# Fitting a minibinder to a phasin helix

The target is a phasin domain-containing protein from Hyphomicrobiales, and the binder is a 70-residue helical minibinder.

Target sequence: MSKKLKIVQTPATEMPAEVTQFAQNSVDQAQAAFDKASDLAHSNMQYVDAVAGAFKARAADIQLKAMEIAQTNMNSAFTYMRMAFAVKDPSEFLTLNQEFTRDQLAAYSRQASELTELSLRLAQETVKPAQESMLKSFGDLGKALAA

Starting design: DRERVEEYARKNPGEYADKLLEFYDYFEKAEDYFLKGRNFELKRVLREILREFPDLPPAPDFANLLLANL

Co-folded model of the target and the binder:
Amino acid sequence: MSKKLKIVQTPATEMPAEVTQFAQNSVDQAQAAFDKASDLAHSNMQYVDAVAGAFKARAADIQLKAMEIAQTNMNSAFTYMRMAFAVKDPSEFLTLNQEFTRDQLAAYSRQASELTELSLRLAQETVKPAQESMLKSFGDLGKALAA
Amino acid sequence: DRERVEEYARKNPGEYADKLLEFYDYFEKAEDYFLKGRNFELKRVLREILREFPDLPPAPDFANLLLANL
């Protein structure tokens, strides 16, 4: 391969005005495309920030609820054991075990509903910012194309 | 109270009653750790309950329930 690579010059100043105008229009179109890409990248960054914020807040709510649930379940376990130690005859023990099982199933059902509600709220708050960002980006693109 | 478990053991002598008295002492220790918020010690006692009383009907269920919430 020869070391002498000729630099291919494109002297816009030696071209007819029509060619110069075409080159300027091409630069304008490339800059507009770059600006659109920059706007989309900015919109994606705003979306990431909004999702991260919503995730952090809703994750904290779920963690706090889980800690409350754990405390409630442990309190119930100690309470029922105390009642079991106080039982005087076997028939009361069987009744106590049935009541404990019923109460634990009711508590579990309520706790599952609370966690489900918080989980749905997390999903709604992370998806909503994404939808708003996409609608804005599509709207901005539509306006640009119509102009 | 421990006195109730002791009375049961007198009326119903056997291996179950003896084990129940032992478990009661572990239960008291677990409750003290729980009320004081000493969760590391609570976990340790609950694991000891599982090792010492695997066939004593209320003990493994109690310990496993608490460990699942810790």

All structures and binding effects here come from computer modelling, and none is measured.

The starting design lies along a largely hydrophobic target helix. Binder helix 2 lays F23, F27 and F34 across the target's M74, F78, M81 and F85, while its E28 and E31 form salt bridges with the target's R82. Binder helix 4 covers the stretch from target A70 to M81, and helix 1 reaches target F85 and A86.

Each candidate is built on the current lead, the best design so far, and compared with it. Changed residues always belong to the binder, and the residues they touch belong to the target.

## The central patch around target F78

Problem: E31 in helix 2 rests on F78 and pairs with R82, while L66 in helix 4 touches M74 and F78. Would dropping E31→Q with L66→E from the panel mean missing a better binder?

Solution: No, predicted binding is about the same, and the lead stays. Q31 trades the salt bridge for a hydrogen bond to R82, though binder Y24 loses its own bond to that arginine. E66 keeps the leucine's contacts and adds A77. Both side chains seem long enough to preserve the packing.

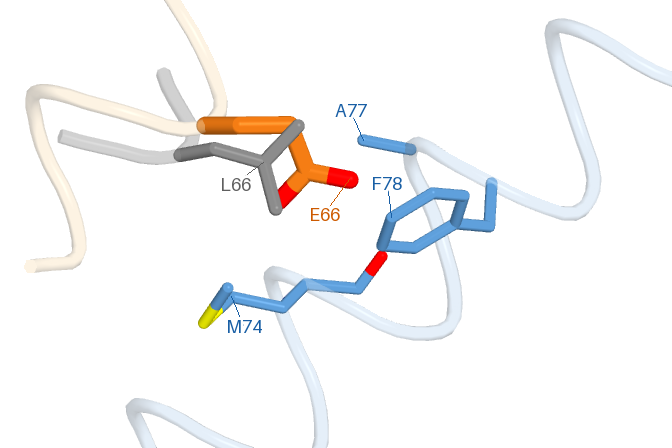
L66→E beside target M74, A77 and F78, with the old side chain gray, the new one orange and target residues blue. In every panel, a dashed line is a polar contact in that particular model; some don't hold up in repeat predictions, and the text doesn't count them.

Problem: D1 grazes R82, F23 in helix 2 covers M81 and F85, and N69 in helix 4 touches A70 and M74 and hydrogen-bonds to N73. What would you anticipate from D1→E, F23→V and N69→I together?

Solution: A decline in predicted binding, with no reliable placement on the target. Valine is much smaller than phenylalanine, and isoleucine's side chain cannot hydrogen-bond, so either could be responsible.

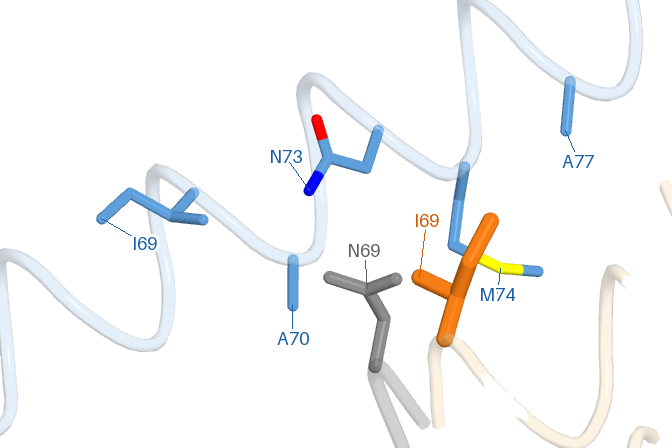
N69→I near target A70, N73 and M74.

Problem: E31 meets F78 and R82, and the terminal L70 touches M74. Would E31→L with L70→Y hurt how the binder sticks?

Solution: Yes, it is predicted to hurt badly, and the model cannot settle on a pose. Leucine offers R82 no polar partner, a plausible cost, although the bulkier tyrosine may contribute.

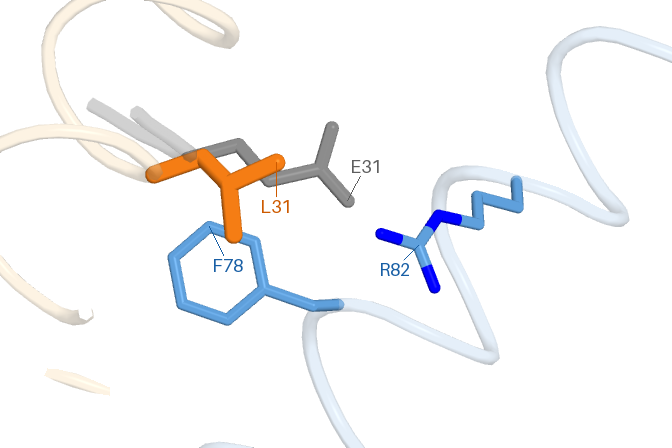
E31→L beside target F78 and R82.

Problem: In helix 4, F62 sits against A77, F78 and M81, and L65 touches A77. Would skipping F62→R with L65→Q forfeit a gain?

Solution: No, modelled binding falls steeply, and no trustworthy pose emerges. Burying a charged arginine against such a greasy patch is probably costly, but the glutamine's share is unknown.

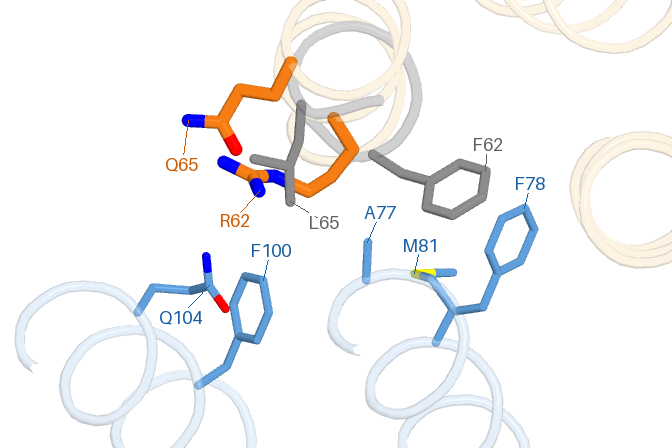
F62→R and L65→Q near target A77, F78 and M81.

## Helix 4 and the neighboring rings

Problem: L65 touches A77, and N69 lies against A70 and M74 while bonding to N73. What would you expect from L65→G with N69→Q?

Solution: An improvement in predicted binding, and both changes enter the current lead. G65 makes no lasting contact, Q69 keeps the asparagine's partners and hydrogen bond, and binder Y24 loses its bond to R82. The longer amide may reach N73 more comfortably, but the contacts do not explain the gain.

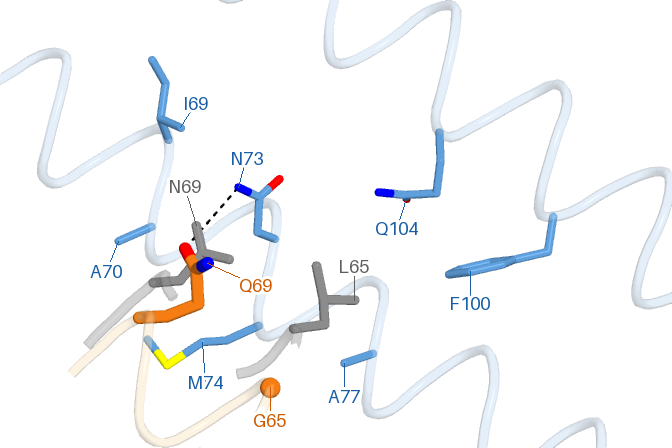
N69→Q and L65→G near target A70, N73, M74 and A77.

Problem: F34 in helix 2 spans Q71, M74, N75 and F78, and Q69 bonds to N73. Would F34→L with Q69→H weaken the interaction?

Solution: Yes, severely in the prediction, which gives no dependable pose. Leucine offers less surface than the ring, and histidine may be unable to reproduce the amide's bonding geometry.

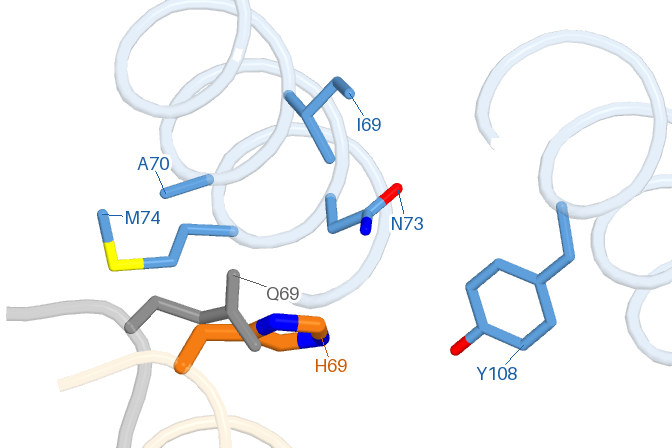
Q69→H near target A70, N73 and M74.

Problem: E31 pairs with R82, and Q69 bonds to N73. Would leaving out E31→W with Q69→L mean overlooking a better binder?

Solution: No, computed binding is far worse, and the placement is uncertain. Both changes put hydrophobic bulk where a polar group meets a polar partner, which probably leaves those target residues poorly satisfied.

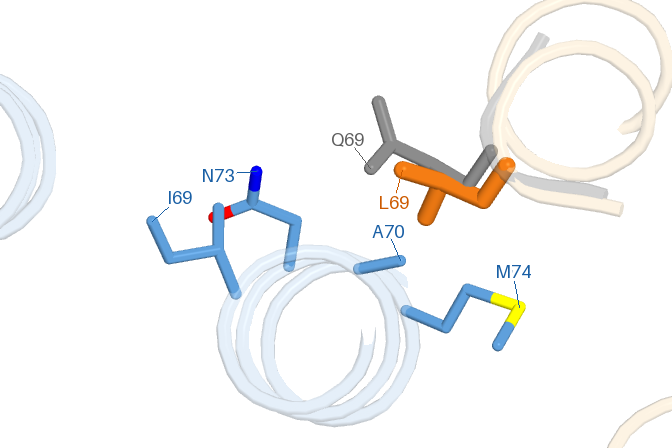
Q69→L near target A70, N73 and M74.

Problem: F23 covers M81 and F85, L66 now touches M74, A77 and F78, and L70 touches M74. How would you expect F23→I, L66→M and L70→F to fare together?

Solution: A large predicted decline, without a credible pose. All three remain hydrophobic, so shape probably matters. Isoleucine lacks the flat face of F23 and favors helices only moderately, but no single change can be blamed.

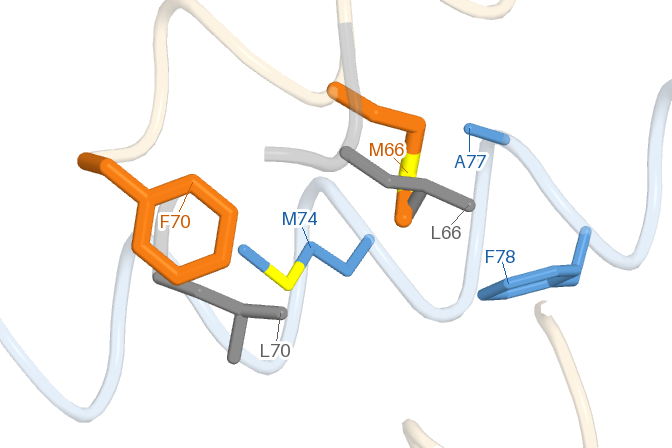
L66→M and L70→F near target M74, A77 and F78.

Problem: F23 lies over M81 and F85, and L70 rests on M74. Would F23→T with L70→V loosen the binder's hold?

Solution: Yes, the predicted loss is large, and the model finds no convincing arrangement. Both side chains shrink. Each candidate so far with a branched, nonaromatic residue at binder position 23 has declined, suggesting that the ring matters.

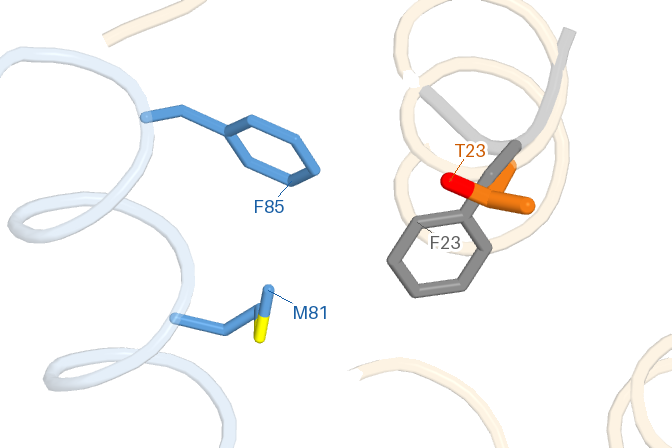
F23→T beside target M81 and F85.

## The flanks of the interface

Problem: Y8 in helix 1 has no stable target contact, L20 in helix 2 touches F85, and P58 in a loop touches M81. Would passing over Y8→F, L20→W and P58→M cost us a better binder?

Solution: Yes, this candidate is predicted to bind better and becomes the current lead. F8 settles against the V87–K88–D89 loop, P90 and F93. W20 spans M81, F85 and F93, while M58 reaches M81, A84 and F93. All three converge on the previously unused F93, so the gain likely reflects a wider hydrophobic interface, with the credit shared.

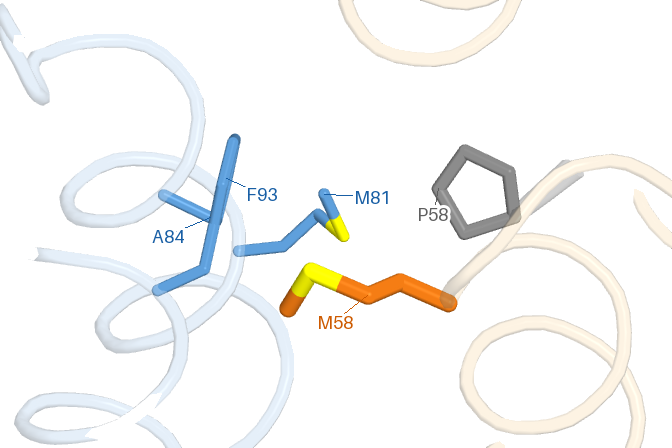
P58→M near target M81, A84 and F93.

Problem: G65 makes no lasting contact, and L70 touches M74. What outcome would you anticipate for G65→F with L70→F?

Solution: Stronger predicted binding, so both changes are carried forward. F65 reaches N73, A77 and F100, while F70 stays on M74. The added surface at position 65 is the likelier cause, though it is not isolated. L70→F also appeared in a poor candidate earlier, which shows how companions can obscure a change's effect.

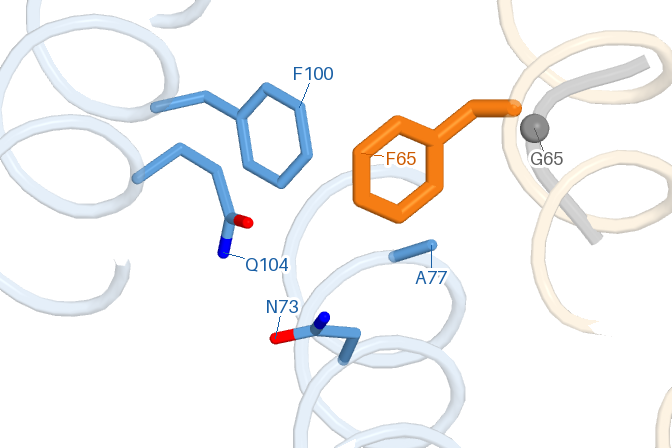
G65→F near target N73, A77 and F100.

Problem: N12, in a loop, now touches P90. F62 meets A77, F78 and M81, and L66 meets M74, A77 and F78. Would N12→S, F62→H and L66→V harm binding?

Solution: Yes, the model predicts a decline. S12 lets go of P90, V66 loses A77, and H62 keeps its neighbors with a more polar ring. Binder Y24 regains its bond to R82, but F8 loses K88 and W20 loses M81 and F93. Looser packing probably outweighs the recovered bond.

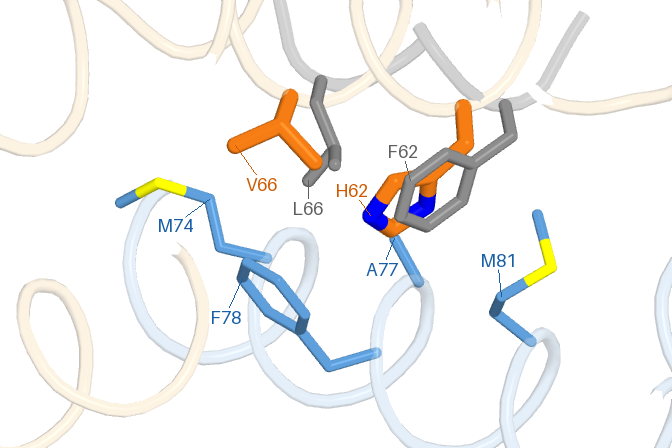
F62→H and L66→V near target M74, A77, F78 and M81.

Problem: F8 lies along the target from V87 to P90 and against F93, while F27 in helix 2 spans F78, M81, R82 and F85. Would discarding F8→L with F27→N sacrifice an improvement?

Solution: No, predicted binding weakens, and the binder shifts. L8 holds no steady contact, N27 keeps only F85, and binder N12 and W20 lose P90 and M81, respectively. The smaller side chains apparently cannot fill the space of the rings.

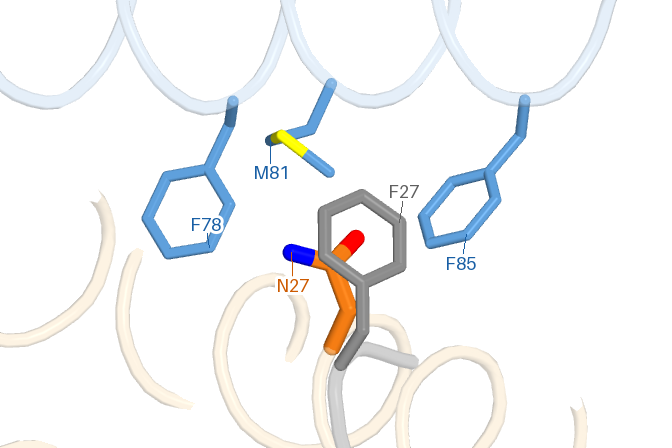
F27→N near target F78, M81 and F85.

Problem: In helix 4, A63 has no regular target partner, and F65 touches N73, A77 and F100. What would you predict for A63→L with F65→A?

Solution: A steep drop in computed binding, with no reliable pose. Alanine is too short to replace the ring, yet an earlier lead managed with glycine there. Leucine at position 63 may therefore disturb the binder's own packing, though this remains a guess.

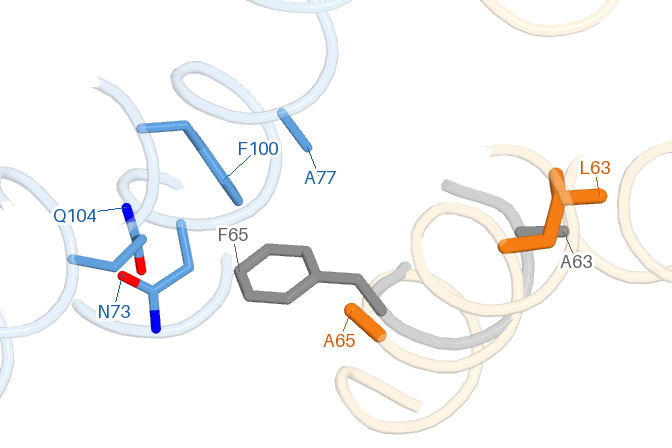
F65→A and A63→L near target N73, A77 and F100.

## Helices 1 and 2, from the target's loop to Q71

Problem: F8 covers the target's loop, P90 and F93. E28 and E31 both pair with R82, and E31 also rests on F78. Would F8→K, E28→N and E31→D hurt the interaction?

Solution: Yes, they are expected to weaken it. K8 and N28 make no lasting contact, and binder N12 and W20 again lose P90 and M81. D31 retains both F78 and the salt bridge, so the losses at positions 8 and 28 are likelier causes.

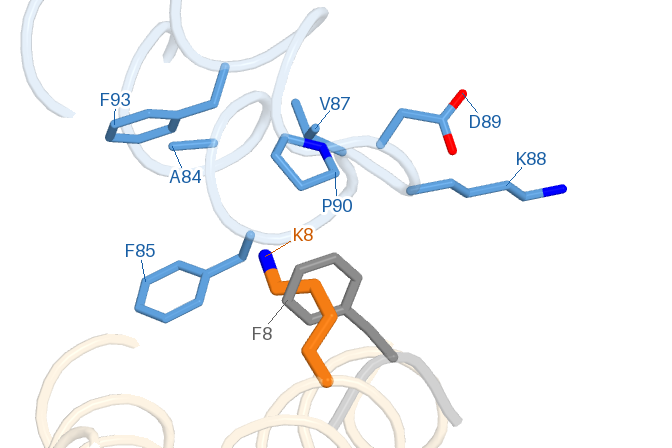
F8→K near target V87, K88, D89, P90 and F93.

Problem: F23 covers M81 and F85, and F62 meets A77, F78 and M81. Would setting aside F23→Y with F62→N mean missing a tighter binder?

Solution: No, modelled binding declines. Y23 preserves its contacts, but N62 keeps only M81. Elsewhere, binder F8 loses V87, N12 loses P90 and W20 loses M81. As with arginine and histidine, a polar residue at position 62 seems a poor match for this patch.

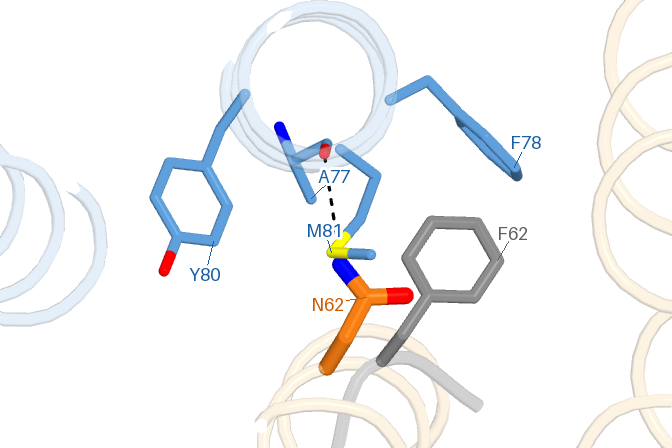
F62→N near target A77, F78 and M81.

Problem: F8 sits against the target's loop, P90 and F93, while F34 spans Q71, M74, N75 and F78. What would you expect from F8→I with F34→Y?

Solution: Weaker predicted binding. Y34 stays on M74, N75 and F78 and adds hydrogen bonds to N75 and the backbone of Q71. However, I8 makes no stable contact, and binder V5 and N12 lose F85 and P90. The new bonds apparently cannot offset the loosening around helix 1.

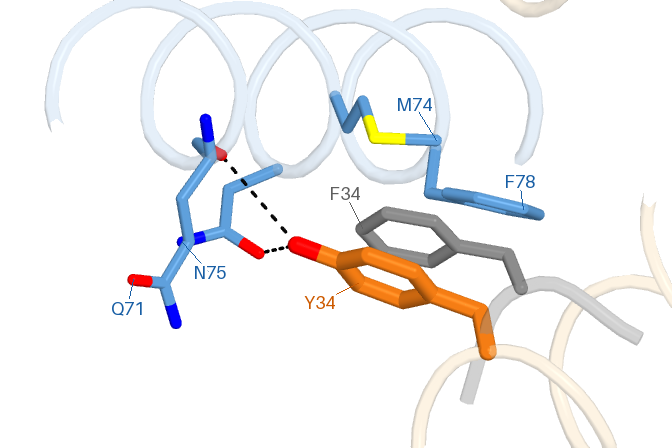
F34→Y beside target Q71, M74, N75 and F78.

Problem: F27 spans F78, M81, R82 and F85, and E31 meets F78 and R82. Would F27→V with E31→W impair binding?

Solution: Yes, greatly, according to a prediction that yields no firm pose. Valine probably leaves a gap at the center of the interface, while tryptophan removes a salt bridge and may crowd F78.

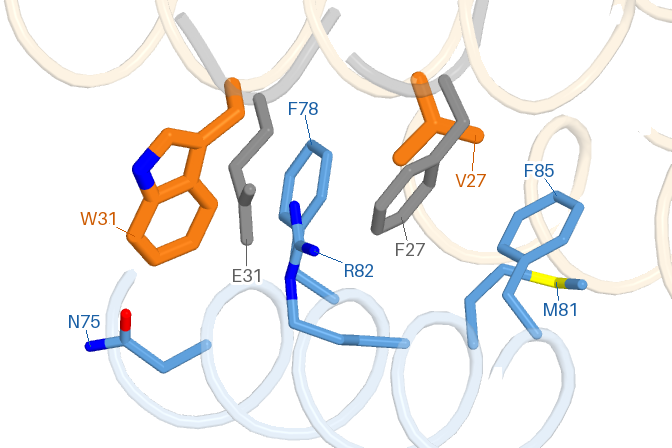
E31→W and F27→V near target F78, M81, R82 and F85.

Problem: F8 covers the target's loop, P90 and F93, and E31 meets F78 and R82. Would omitting F8→E with E31→M lose us a better design?

Solution: No, predicted binding is far worse, and the binder adopts a different pose. E8 finds no steady partner, and M31 moves to the target's F34, A77, Y80 and M81. Losing both the ring and the salt bridge plausibly removes anchors that orient the binder.

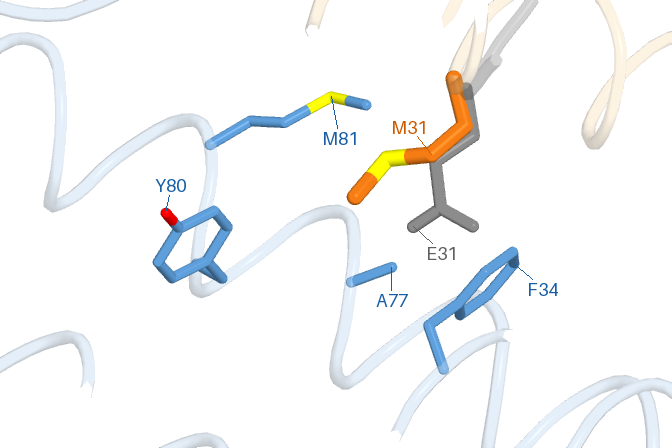
E31→M near the target's F34, A77, Y80 and M81.

## The whole interface

The best design carries Y8→F, L20→W, P58→M, L65→F (by way of glycine), N69→Q and L70→F. It is predicted to bind far better than the starting design, with a confidently modelled interface.

Final design: DRERVEEFARKNPGEYADKWLEFYDYFEKAEDYFLKGRNFELKRVLREILREFPDLPMAPDFANFLLAQF

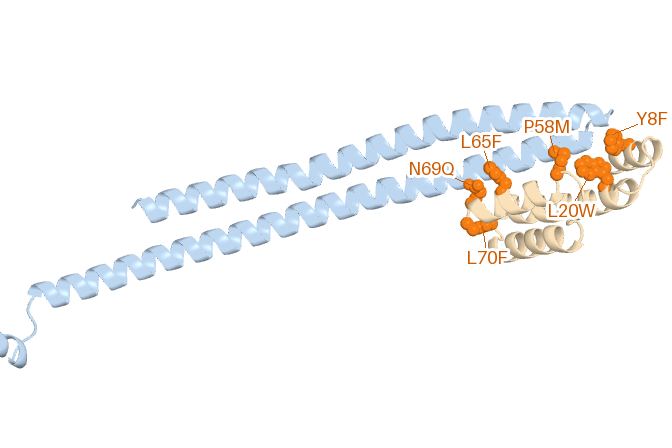
The final complex, with the target pale blue, the binder pale orange and side chains that differ from the start as orange spheres.

Because every candidate combines changes, preferences at single positions are inferences. The predictions favor broad hydrophobic cover of the target's M74, A77, F78, M81 and F85, supplied by aromatic rings at binder positions 23, 27, 34 and 62, with leucine at 66 and phenylalanine at 70. They also favor widening that cover, with binder F8, W20 and M58 around target F93, and binder F65 reaching target F100.

At the polar edges, the predictions favor acidic residues at binder positions 28 and 31 facing target R82, although glutamine at 31 appears tolerable. Binder position 69 suits an amide that can bond to target N73.

The changes to avoid, on this computed evidence, are hydrophobic residues at binder positions 31 and 69, polar or charged residues at 62, and nonaromatic replacements for the rings at 8, 23, 27 and 34.